# A helical minibinder on a CYTH domain

The surface covered by this 64-residue minibinder belongs to a CYTH domain-containing protein from the Parcubacteria group. It runs from a helix and its adjoining loop across several β-strands, mixing hydrophobic side chains with many lysines. The effects described here, like the structures behind them, come from computation and may differ from real binding.

Target sequence: MKREVEILVEIHEKKKKALQKLHELKFLGNKKTLDTYYYDPKRNELKPDPSGQLKQCLRIRDKDGESSIAYKVDRFDKKGVWLYSDEYETKVDDYKKIDEIFKKLGFKELIRIKNIKSTFTSKSYEIVLEDVKGLGLFMEVERHHVRRTENVSNVKKEILNWIQSLGIKVSLELTMGKPELMLRKKNKKDTD

Starting binder sequence: NEDEIEELLEELKNLLKMIIGAIEIMENNKDDDEDDKEWYEEILEEYIEYFEEVLEELIKKMKQ

Predicted complex (target, then binder):
């Protein structure tokens, strides 16, 4: 089981300006992803909780023809602070067949996230610039080679300091993922 | 001067790769909804515009 430490922020300036500030990093490529999240009408675990957080998710991902299925469980301390996620993921040949299986088992679609990702790298860090259809422009940053013995809070602080050094205008670290943010946006739109 | 020209060339190289990647997304997703295809086209147009702006700056510096 792999533990990843990453920072998600929203970019609060024009894409051109953000890209100019990434010019010294090596561009690795563009990829389109389609993520489909599911819920079970008979259970509440795969739905957002009352605060809007999706603490467990069941997901199919298509990434440029590579399909995968994932079940993810977020773990929190007694104060409600996120600790880590348990992720169970494997590749599949055809996500459309998995979608059919889930629907026959009674699962329903919760949300779809369409994302065009541009990946940049340096010796120490990887940046994924994310253009999320209908939501906005985001940046995920992680450090290469996080050891198991390292303190997560210290690694996050290091990543945040490096993000600041890029000079890109960004939000504070986001505490909700893109599916939660998209669901909130759609709920506001529906109540109008 | 030579450092500035090299920086602009690196920017153009990155932007060209991004343009090529955007074209590949469009070619690989021809069956997507019309709204999605318009979105891919908007992204491609943005990258081309950025490329043209950096190229104009490079040409300007080379004339100096």

The binder's first helix lies along target H23, L25, F27 and N30, with its M18 against target L19, F27 and F120. Its second helix stretches from target K114, I116 and K133 to K15 and K16. Each variant is compared with the template, the best design so far.

## The second helix and its neighbors

I25V+W39H is predicted to bind far more weakly than the template. Binder I25 rests on target N30, and W39 on target K114, N115, I116 and K133, but the variant has no reliable placement. Histidine, smaller and more polar than tryptophan, may cover this patch poorly, though the valine could also contribute.

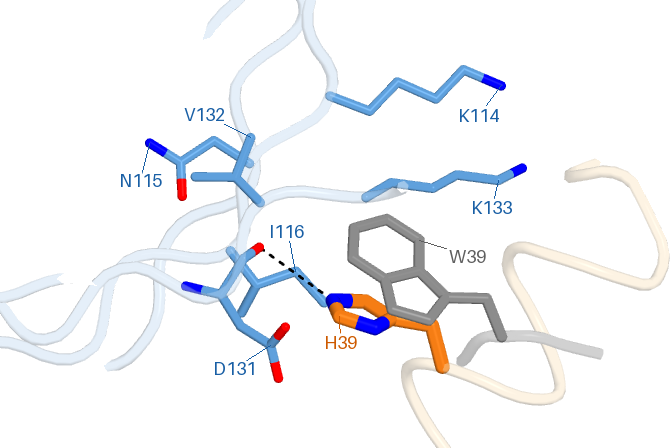
W39H near target K114, I116 and K133, with the old side chain gray, the new one orange and target residues blue. Throughout, dashed lines are the polar contacts of just the one model drawn; some don't hold up in repeat predictions, and the text doesn't count them.

If E6K+Y50K is engineered into the binder, the target is expected to find it a much looser partner. Binder E6 has no lasting contact, whereas Y50 lies against target K15, K16 and L19 and hydrogen-bonds to the K16 backbone. No dependable complex emerges, plausibly because a flexible cation replaces a ring beside two lysines.

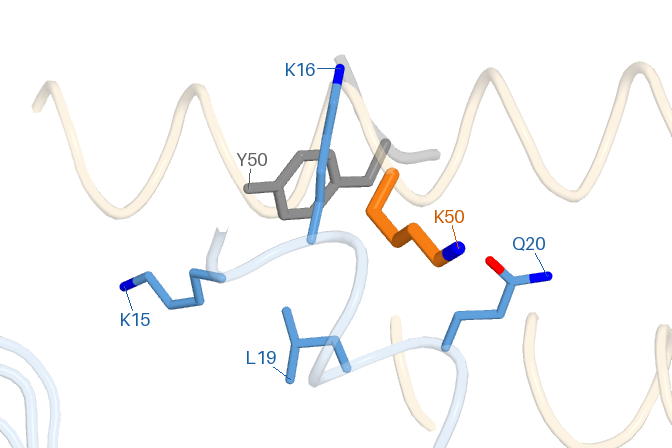
Y50K beside target K15, K16, L19 and Q20.

Should D36E+Y40V+E46D be adopted, the target is predicted to be held more weakly. Binder E36 keeps the salt bridge to target K114 and trades K133 for K32. V40 loses the tyrosine's packing on target K32 and I116, and D46 loses the bridge to target K15. Both shortened side chains probably lack reach, and new contacts between binder Y47 and target K15 do not compensate.

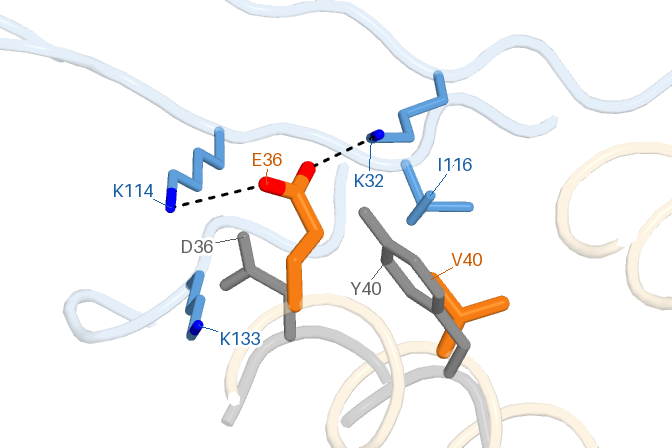
D36E and Y40V with target K32, K114, I116 and K133.

L16F+Y50K+V54T yields a looser binder in the model. Binder positions 16 and 54 make no steady target contact before or after. K50 lies on target K16 and hydrogen-bonds to Q20, but gives up the tyrosine's contacts with K15, L19 and the K16 backbone. Lysine can therefore be accommodated, though it seems a poor substitute for the ring.

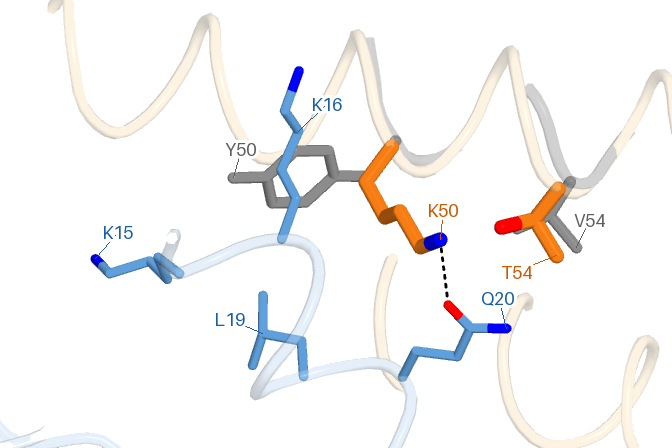
Y50K and V54T with target K15, K16, L19 and Q20.

Relative to the template, G21S+W39H makes the predicted interaction much weaker. Binder G21 only grazes target N30, while W39 covers the patch around target I116. The variant cannot be placed with confidence. This repeat of the earlier W39H result casts suspicion on the histidine, although it is never tested alone.

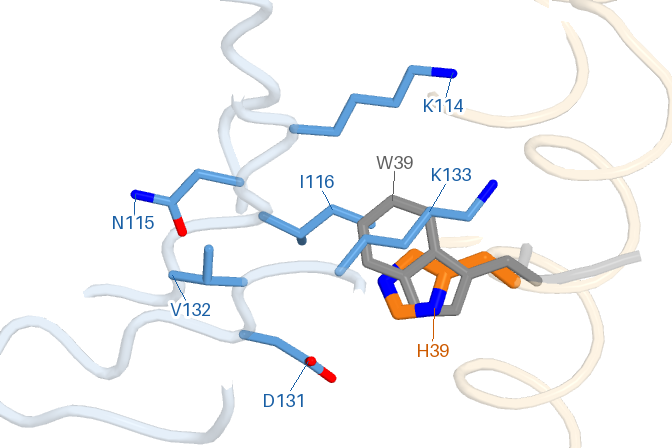
W39H among target K114, N115, I116 and K133.

With G21S+Y40F+Y50D, the modelled binder appears to bind far less tightly, and its position is uncertain. Binder Y40, which sits on target K32 and I116, loses only a hydroxyl, but Y50 loses its whole ring. Aspartate complements the target's lysines in charge, yet is probably too short and polar to cover L19.

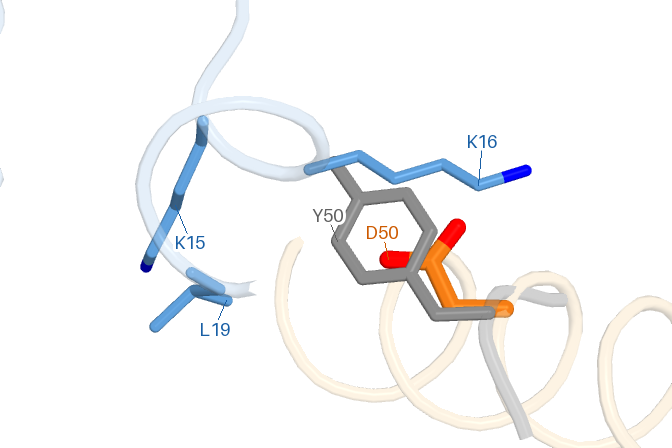
Y50D beside target K15, K16 and L19.

D36F+Y50R: predicted binding deteriorates sharply, and no trustworthy arrangement is found. Phenylalanine cannot form binder D36's salt bridges to target K114 and K133, and arginine brings positive charge toward target K15 and K16. Either could be responsible.

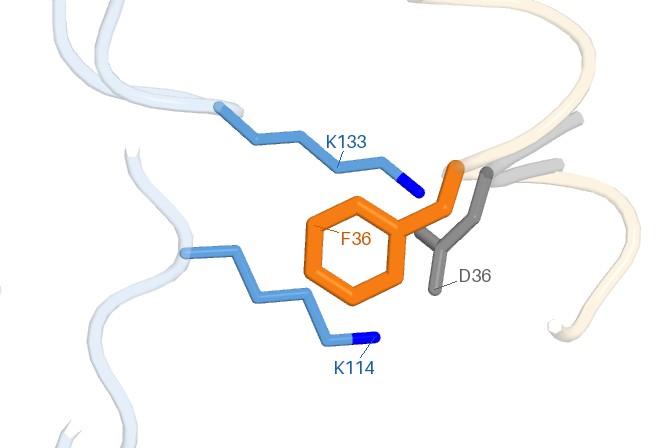
D36F near target K114 and K133, with the variant superimposed on the earlier design's pose.

## The first helix and the flanking charges

If E11L+N28K is introduced, the target is expected to find the binder a tighter partner. Binder E11 only brushes target H23, whereas L11 packs against target Q20. K28, replacing an asparagine with no steady contact, comes lightly against target D64. Added nonpolar contact and charge complementarity may both help. This variant becomes the template.

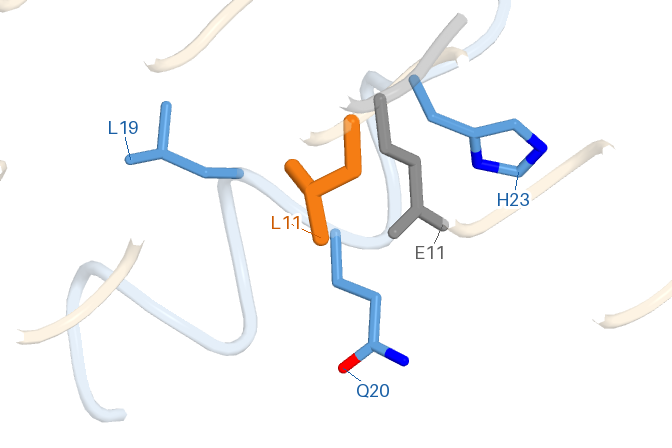
E11L with target L19, Q20 and H23.

Should I25N+E46K+Y47S be adopted, the predicted hold on the target is much weaker, with no credible docking. Binder I25 packs on target N30 and K31, E46 pairs with target K15, and Y47 skims target K15, N30, S118 and D131. Lost nonpolar surface and a charge reversal facing lysine are both plausible causes.

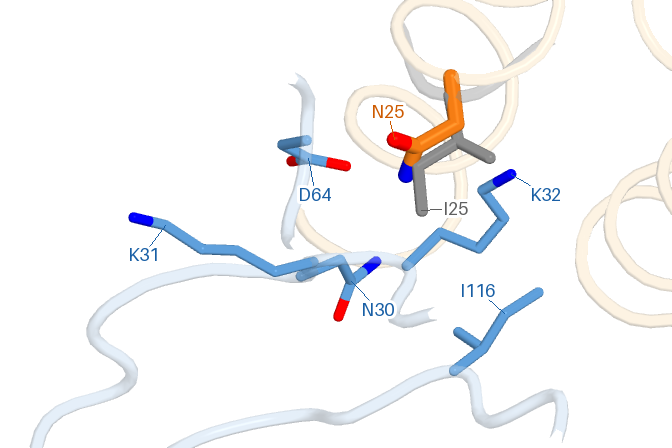
I25N near target N30, K31 and K32, with the variant overlaid on the earlier design's pose.

E7K+D32I+D35N yields a far looser binder in the prediction, again without a settled position. Binder E7 lies against target H23, D32 in the loop bridges to target K32, and D35 is in glancing contact with target K133. Removing three acids and adding a base probably suits this lysine-rich surface badly.

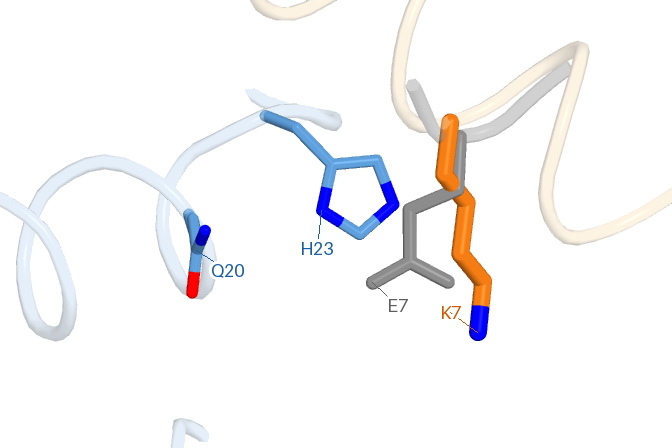
E7K beside target Q20 and H23.

Relative to the template, L11A+E46A makes the computed interaction much weaker. Binder A11 touches target H23 instead of Q20, and A46 cannot bridge to target K15. Binder Y50 also loses its hydrogen bond to the target backbone. New hydrogen bonds from binder W39 and Y47, to target D131 and S118, apparently cannot offset the two truncations.

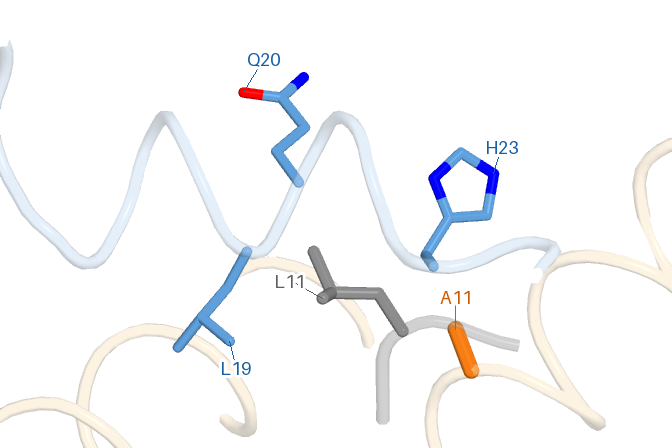
L11A with target L19, Q20 and H23.

With E7M+A22Q, the binder is predicted to bind far more tightly. Binder M7 packs on target H23, as the glutamate did, and Q22 adds a slight touch of target I116 to the alanine's marginal contact with N30. Methionine may cover the histidine ring better, but these small contact changes do not explain so large a gain. Both mutations enter the template.

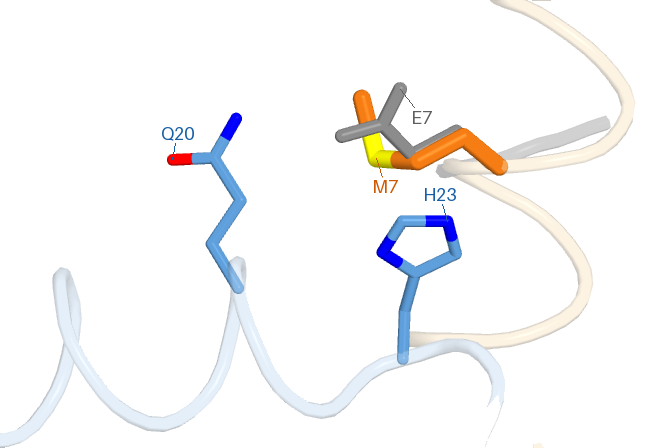
E7M beside target Q20 and H23.

## The loop backbone and the β-sheet

N14S+D35W: modelled binding falls steeply versus the template. Binder N14 hydrogen-bonds to the backbone of target L25 and packs on F27, whereas S14 merely grazes F27, presumably too short for the bond. W35 finds no steady partner in place of the aspartate's faint contact with target K133. New salt bridges from binder D32 and E34, to target K96 and R112, do not make up the loss.

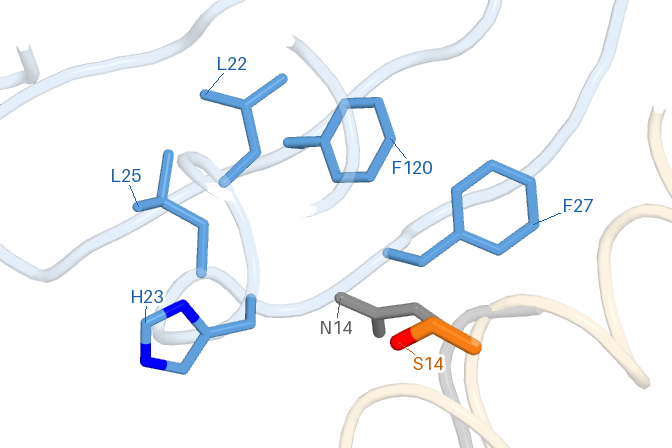
N14S with target H23, L25 and F27.

If N14D+D35N+Y40R is built in, the target is expected to find the binder a much looser partner, with no well-defined complex. Aspartate matches binder N14 in size but lacks the amide donor that probably engages the target L25 backbone. R40 puts a cation where tyrosine lay on target K32 and I116, and N35 removes an acid near target K133. Their shares cannot be separated.

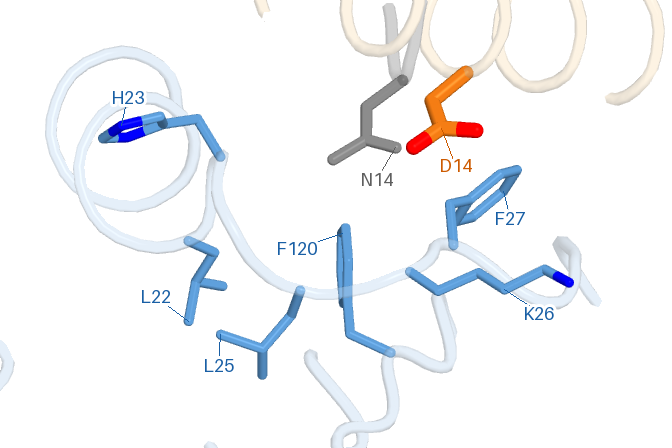
N14D with target H23, L25, K26 and F27.

Should G21S+I25V+W39F be adopted, the target is predicted to be held more tightly. Binder S21 packs on target F27 and hydrogen-bonds to the N30 backbone. V25 keeps the contacts with target N30 and K31, and F39 keeps those with K114, N115, I116, D131 and K133. Binder Q22 and E10 gain hydrogen bonds to target N30 and H23, while the M18 backbone bond to N30 and the D36 bridge to K133 disappear.

All three mutations are carried forward. Since G21S and I25V appear in this stronger variant, their earlier losses alongside W39H more likely reflect the histidine, although the template has since changed.

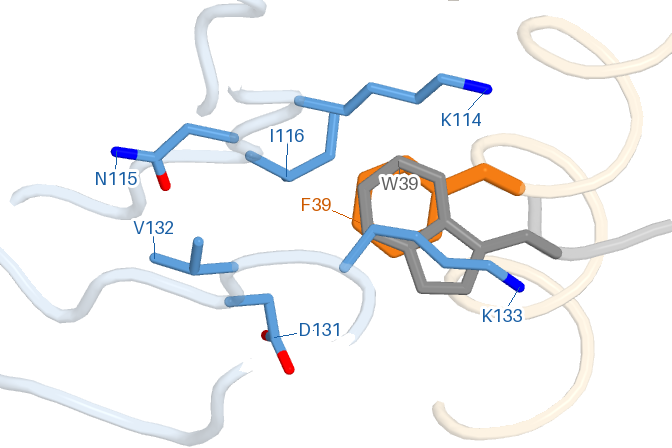
W39F among target K114, N115, I116, D131 and K133.

D36R+I43M, applied to this template, yields a much looser predicted binder with no reliable placement. Arginine replaces the acid paired with target K114, inviting repulsion. Methionine replaces the branched isoleucine lying on target I116 and D131 and may fit less snugly.

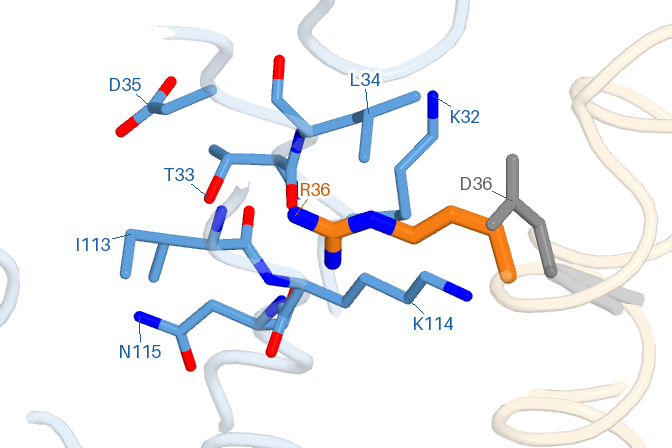
D36R near target K32, L34 and K114, with the variant laid over the earlier design's pose.

## The whole interface

The best design combines E7M+E11L+G21S+A22Q+I25V+N28K+W39F. Its complex is confidently modelled, and its predicted binding is far better than that of the start.

Final binder sequence: NEDEIEMLLELLKNLLKMIISQIEVMEKNKDDDEDDKEFYEEILEEYIEYFEEVLEELIKKMKQ

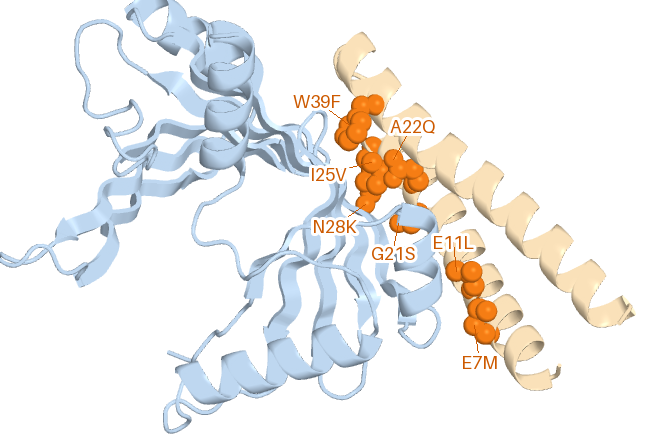
The final complex, with the target pale blue, the binder pale orange and side chains that differ from the start as orange spheres.

On the binder's first helix, the predictions favor sizeable nonpolar side chains at 7 and 11, against target L19, Q20 and H23, and asparagine at 14 for the L25 backbone. M18, never varied, remains on target L19, F27 and F120. Around target N30 they favor hydrogen-bonding side chains at 21 and 22 and a branched aliphatic one at 25, with lysine at 28 beside target D64.

On the second helix, they favor phenylalanine or tryptophan at 39, tyrosine at 40 and isoleucine at 43 around target I116. Tyrosine is also preferred at 47, by target N30 and S118, and at 50, over target K16 and L19. Acids at binder 32, 36, 46 and 53 pair with target K32, K114, K15 and K16, respectively.

The predictions weigh against histidine at 39, charged replacements for the tyrosines at 40 and 50, shortened side chains at 11, 14 and 46, and neutralizing or reversing the acids that face lysines. Because every variant combines mutations, these preferences for individual positions remain inferences.